The target is a transport-associated protein from Caballeronia.

Target sequence: MKTPLTLTAVAATVSLCFAVSGYAQPASEGSTAAASVPSARELRHPSQEDKVLIRTVRRRLARTPGLDPANISVLAHNGVVVLTGSVVSQEQSTLAVSAASQVSNVRNVVDKMTIRAPM

Starting binder sequence: GLPEFEYDYYDPNEPNLEDLKDVVYAIIEEKLEELGDYEPLKIIQRRKEKEVDAYYKRKDGKRIILRIEVNYDYDDKEWHAPGLNFFPDPNQ

All structures and binding outcomes described here come from computation, and none has been measured.

In the predictions, Ile27→Phe/Asp75→Asn appears to compromise binding severely. In the reference, initially the starting binder, Ile27 of the first helix grazes target Ser73 and Leu75, while the loop residue Asp75 makes no lasting contact. The candidate has no reliable bound pose. An aromatic ring may be too bulky at position 27, but neither replacement is tested alone.

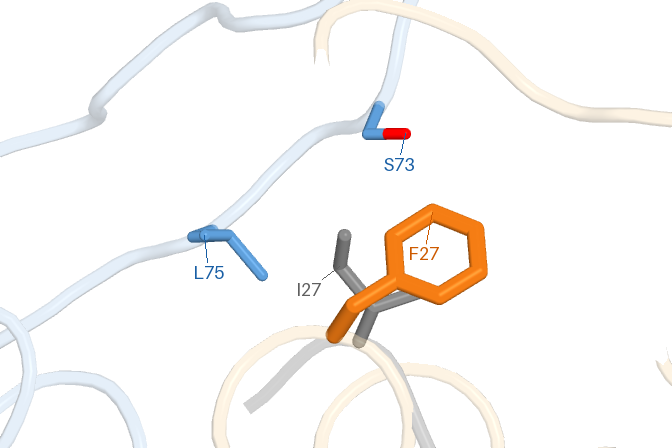
Binder Ile27→Phe, overlaid on the reference pose near target Ser73 and Leu75, with the old side chain gray, the new one orange and target residues blue. In every panel, a dashed line is a polar contact in that particular model; the discussion ignores those that don't recur across predictions.

Introduced into the binder, Ala26→Gln/Glu29→Met gives a predicted affinity that is greatly reduced. Ala26, in the same helix, rests against target Leu43, Arg44 and Leu75, whereas Glu29 only brushes Arg44. The candidate cannot be placed on the target with confidence. Glutamine plausibly crowds a site suited to a methyl group, although Met29 may also contribute.

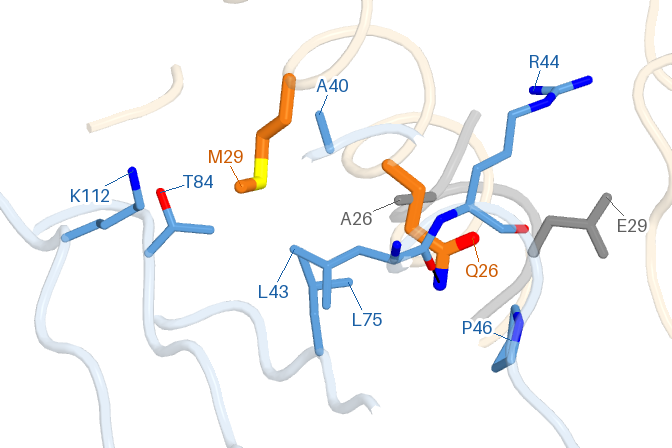
Binder Ala26→Gln/Glu29→Met, with target residues including Leu43, Arg44 and Leu75.

The expected effect of Glu78→Lys on affinity is strongly detrimental. Glu78, in the binder's fourth strand, forms a salt bridge with target Lys112, and no dependable complex is obtained after its replacement. The charge reversal probably turns an attraction into a repulsion between two lysines.

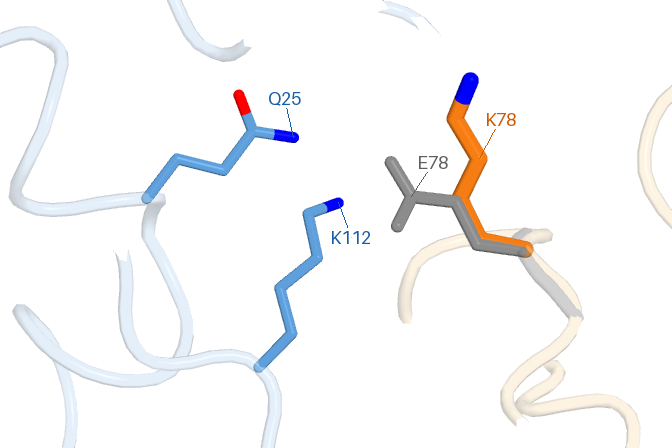
Binder Glu78→Lys, overlaid on the reference pose, with target Gln25 and Lys112.

Against the reference, Glu30→Asp/Ala81→Val is predicted to bind far better. Binder Glu30 lies against target Ile54 and forms a salt bridge with Arg58. The shorter Asp30 keeps that bridge, settles against target Ser73 and Val74, and hydrogen-bonds to Ser73 and the Val74 backbone. In the fourth strand, Ala81 has a backbone hydrogen bond to target Gly85, whereas Val81 only skims Thr84, Gly85 and Thr114.

Elsewhere, binder Asp19 gains contact with target Ala40, Lys31 with the Ala70 backbone and Leu84 with Gly85, while Ala26 leaves Leu43. Aspartate may let the helix sit closer to the target strand, but the benefit cannot be divided between the two replacements. This candidate becomes the reference.

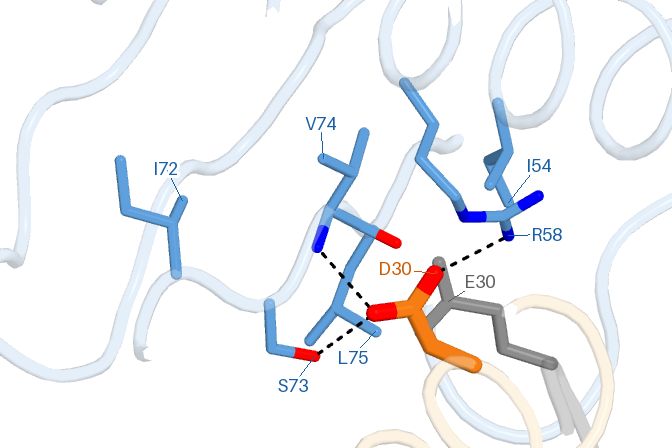
Binder Glu30→Asp, with target residues including Arg58, Ser73 and Val74.

According to the models, Asp22→Glu appears to weaken binding. Both side chains lie against target Ala40, Arg41 and Arg44. Glu22 adds a salt bridge to Arg44, as does binder Glu29, so the contacts do not explain the decline. One possibility is that the longer side chain costs more to immobilize.

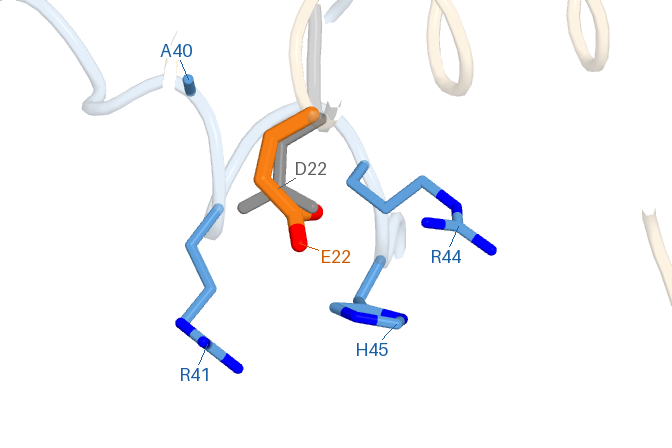
Binder Asp22→Glu, with target Ala40, Arg41, Arg44 and His45.

Placed in the binder, Ala26→Tyr yields a computed affinity that is severely compromised. In the reference, Ala26 sits against target Leu75, and with tyrosine the pose becomes uncertain. Together with the glutamine candidate, this suggests that the helix approaches the target too closely here to accommodate a large side chain.

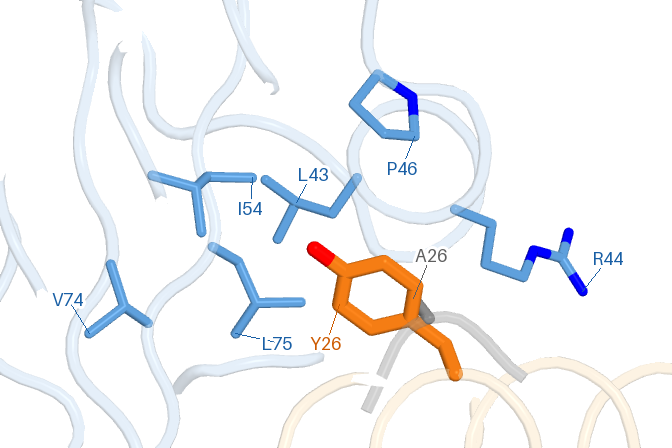
Binder Ala26→Tyr, with target residues including Leu43, Arg44 and Leu75.

The predicted effect of Ile27→Val/Asp30→Glu on affinity is detrimental. Binder Ile27 packs against target Ser73 and Thr84, whereas the smaller valine only grazes Ser73 and Leu75. Glu30 retains the Arg58 salt bridge and contact with Val74 but lacks the hydrogen bonds of aspartate. Binder Lys31 and Leu84 also lose contacts, which new backbone hydrogen bonds from Val81 to target Gly85 and from Pro82 to Ser86 evidently do not offset. The result is consistent with a preference for Asp30, although Val27 may share the responsibility.

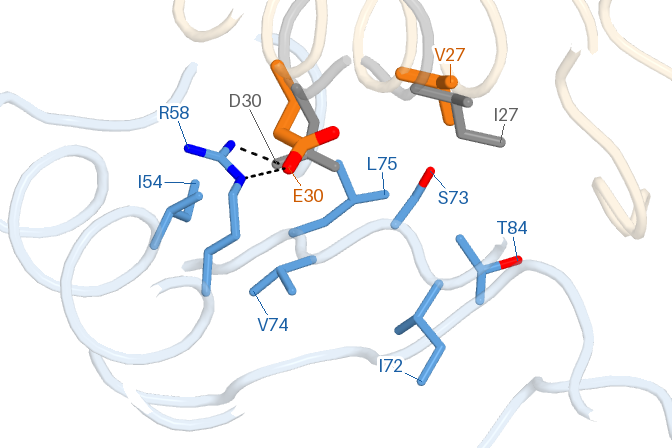
Binder Ile27→Val/Asp30→Glu, with target residues including Arg58, Ser73, Val74 and Thr84.

Relative to the reference, Val81→Ser is modelled as binding far worse. Valine touches target Thr84, Gly85 and Thr114 only lightly, and Ser81 forms backbone hydrogen bonds with Thr84 and Gly85. However, binder Asp19 loses its packing on target Ala40, and Ile27 and Asp30 lose theirs on Ser73. Valine, which is β-branched and favors strands, may therefore act indirectly by holding the binder in a shape that seats its helix well.

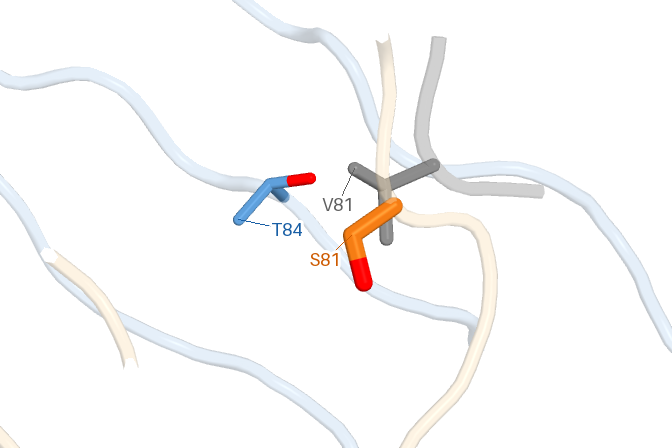
Binder Val81→Ser, with target Thr84.

In the calculations, Ala26→Glu appears to impair binding greatly. The alanine contact with target Leu75 gives way to a complex with no well-defined pose. Although target Arg44 is nearby, an acidic side chain is evidently no remedy. As with glutamine and tyrosine, excess size is the simplest interpretation.

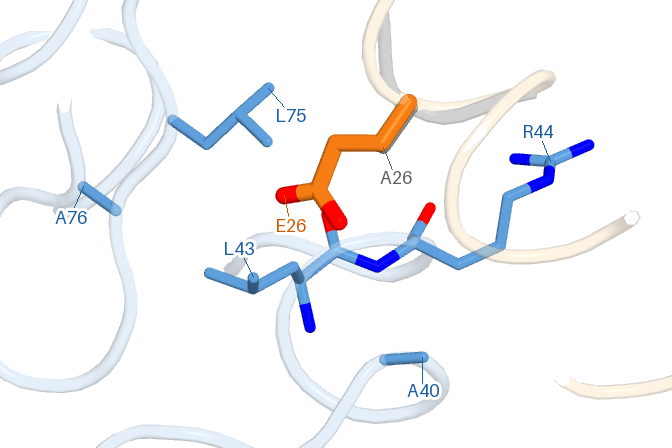
Binder Ala26→Glu, overlaid on the reference pose near target Leu43, Arg44 and Leu75.

Built into the binder, Glu69→Phe/Val81→Ala gives a lower predicted affinity. Glu69, in the third strand, forms a salt bridge with target Arg116, which phenylalanine can only lie against. Ala81 trades the light contacts of valine for a backbone hydrogen bond to target Thr84. Binder Ala26 regains target Leu43, while Lys31 loses its packing on Ser73. Removal of either the charge pair or the branched strand residue could account for the decline.

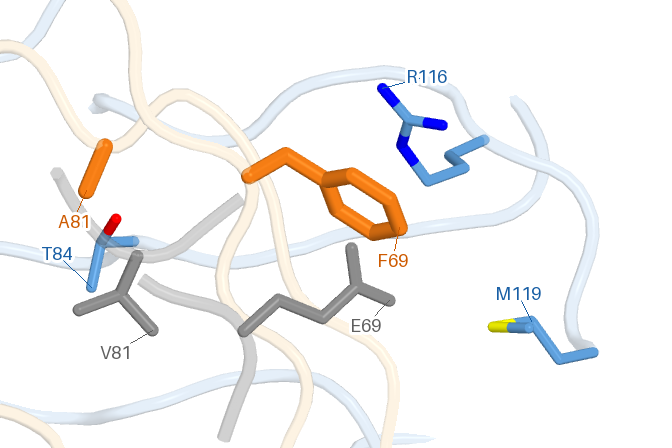
Binder Glu69→Phe/Val81→Ala, with target Thr84, Arg116 and Met119.

For Ala26→Glu/Lys31→Met, the computed effect on affinity is strongly unfavorable. In the reference, Ala26 contacts target Leu75, and Lys31 rests on Ser73 while hydrogen-bonding to the backbone of Ala70 and Ile72. No trustworthy pose emerges for the candidate. Methionine cannot make those side-chain hydrogen bonds, but Ala26→Glu alone has a similar outcome, so little can be concluded about position 31.

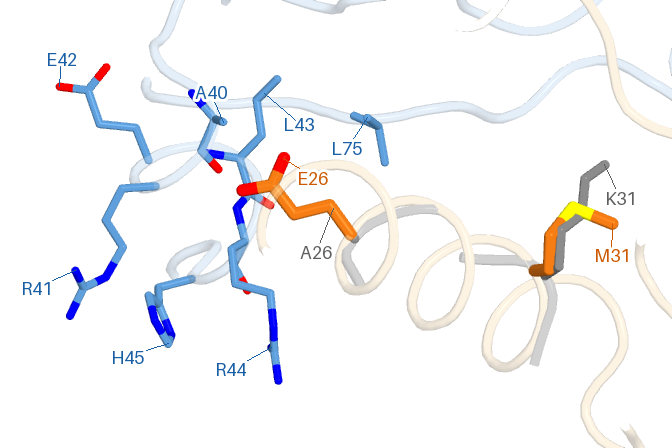
Binder Ala26→Glu/Lys31→Met, overlaid on the reference pose, with target residues including Leu43, Arg44 and Leu75.

Compared with the reference, Asp19→Tyr/Tyr25→Ile is expected to bind far worse. Both helix positions keep their target partners, Ala40 for residue 19 and Arg44 for residue 25. Farther along, binder Asp30 loses its packing on target Ser73 and Val74, and Lys31 on Ser73, although Glu34 gains a salt bridge with Arg58. The helix may shift, and removing an acid near the target's arginines could also matter. The individual effects are unresolved.

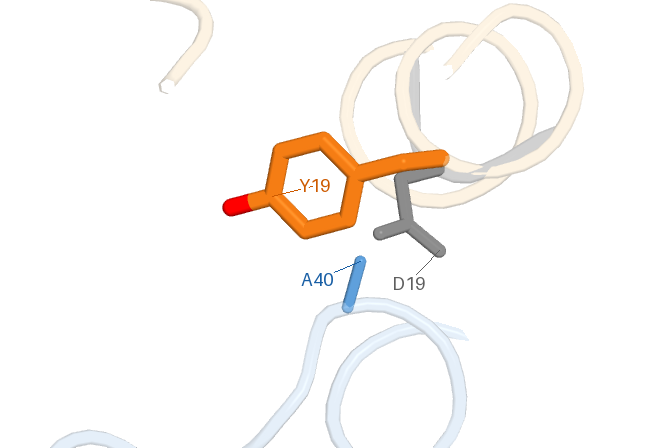
Binder Asp19→Tyr, with target Ala40.

As modelled, Leu2→Ile/Glu34→Arg appears to compromise binding. Leu2, in a binder loop, makes marginal contact with target Arg44, and isoleucine has no steady partner. Glu34, in the first helix, lies against target Arg58, and Arg34 stays there, bringing two positive charges together. Binder Asp30 loses packing on target Ser73 and Val74, and Lys31 loses its hydrogen bond to Ala70. Repulsion is a likely cause.

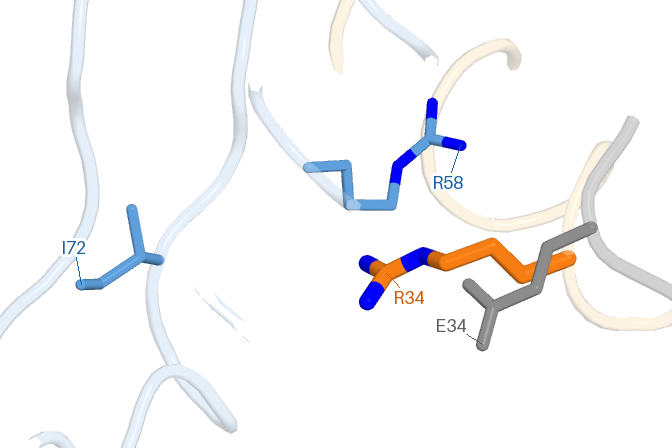
Binder Glu34→Arg in the double replacement, with target Arg58 and Ile72.

Introduced alone, Glu34→Arg gives a predicted affinity that is reduced. Arginine again takes the place of glutamate beside target Arg58, and binder Asp30 again loses its packing on Ser73. This replacement is thus sufficient for a decline without Leu2→Ile, supporting the inference that this part of the target disfavors added positive charge.

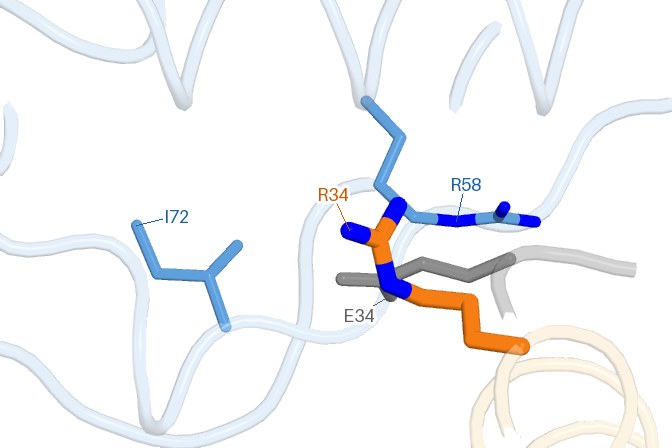
Binder Glu34→Arg as a single replacement, with target Arg58 and Ile72.

The expected effect of Leu84→Val/Phe86→Met on affinity is detrimental. In the fourth strand, Leu84 packs against target Asn71, Ser73 and Gly85, whereas valine only just reaches Asn71 and Ser73. Phe86 brushes target Ala70 and Asn71, and methionine makes no persistent contact. Binder Val81 gains a backbone hydrogen bond to target Gly85, but Asp30 loses its Ser73 hydrogen bond and its packing on Ser73 and Val74. Reduced hydrophobic bulk at one or both positions probably loosens the fit.

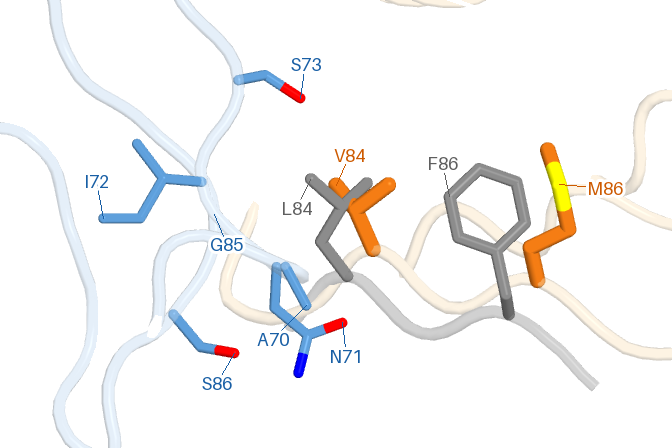
Binder Leu84→Val/Phe86→Met, with target residues including Ala70, Asn71, Ser73 and Gly85.

Against the reference, Pro82→Thr is predicted to bind better. Pro82, also in the fourth strand, contacts target Thr114 and has a backbone hydrogen bond to Arg116. Threonine keeps only the Thr114 contact, but neighboring Val81 gains a backbone hydrogen bond to Thr114. Replacing the constrained proline ring with a strand-favoring residue may let this segment align better with the target. This candidate becomes the reference.

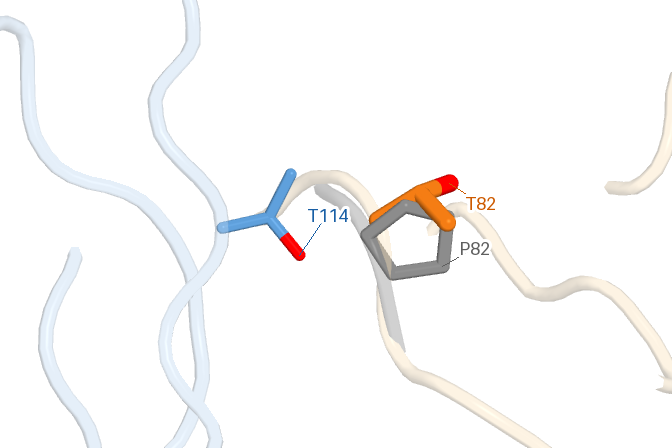
Binder Pro82→Thr, with target Thr114.

In the predictions, Asp19→Trp/Leu84→Gln appears to weaken binding greatly. Trp19 touches target Ala40, as aspartate does. Leu84 packs against target Asn71, Ile72 and Ser73, whereas glutamine offers a hydrogen bond to Ser73 instead. Binder Asp30 loses its own hydrogen bond to Ser73, and Lys31 loses its contacts with Ile72 and Ser73. Glutamine may compete for the serine while giving up nonpolar packing, although an effect of tryptophan cannot be excluded.

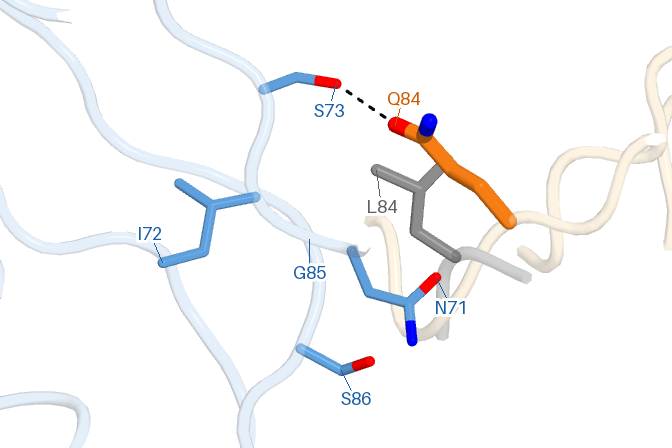
Binder Leu84→Gln, with target residues including Asn71, Ile72 and Ser73.

The best design overall carries Glu30→Asp/Ala81→Val/Pro82→Thr. It has a confidently modelled interface and is predicted to bind far better than the starting binder.

Final binder sequence: GLPEFEYDYYDPNEPNLEDLKDVVYAIIEDKLEELGDYEPLKIIQRRKEKEVDAYYKRKDGKRIILRIEVNYDYDDKEWHVTGLNFFPDPNQ

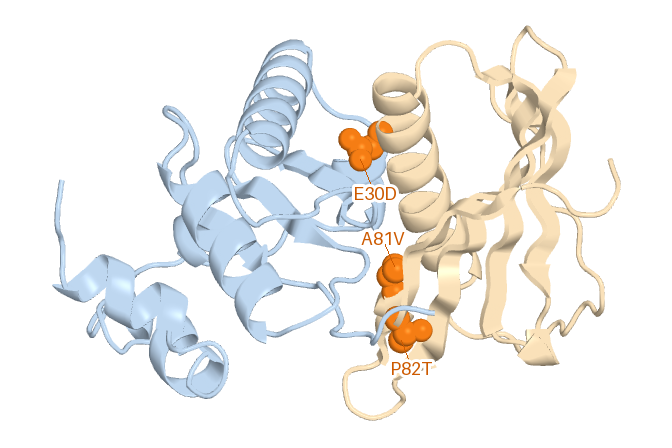
The final complex, with the target pale blue, the binder pale orange and side chains that differ from the start shown as orange spheres.

For this target, the predictions favor a closely seated helix supported by an adjacent strand. Binder position 26 is best kept small, with alanine against target Leu43, Arg44 and Leu75. Asp30 is the favored short acid, linking target Arg58, Ser73 and the Val74 backbone. Around it, binder Ile27 and Leu84 supply aliphatic packing on Ser73 and nearby residues, and Lys31 reaches the Ile72 backbone, although these positions are varied only in combination with others. The β-branched Val81 and Thr82 suit the strand beside target Thr114.

The target's basic residues call for acidic partners: binder Asp22 for Arg41, Glu33 for Arg55, Glu34 beside Arg58, Glu69 for Arg116 and Glu78 for Lys112. Of these, positions 22, 34 and 78 have support from single replacements. The predictions disfavor larger residues at 26, positive charge at 34 or 78, glutamate at 22 and serine at 81, and, less certainly, aromatics at 19 and smaller or polar residues at 84. An added hydrogen bond or salt bridge is not in itself a sign of improvement, particularly when the helix loses its fit around target Ser73.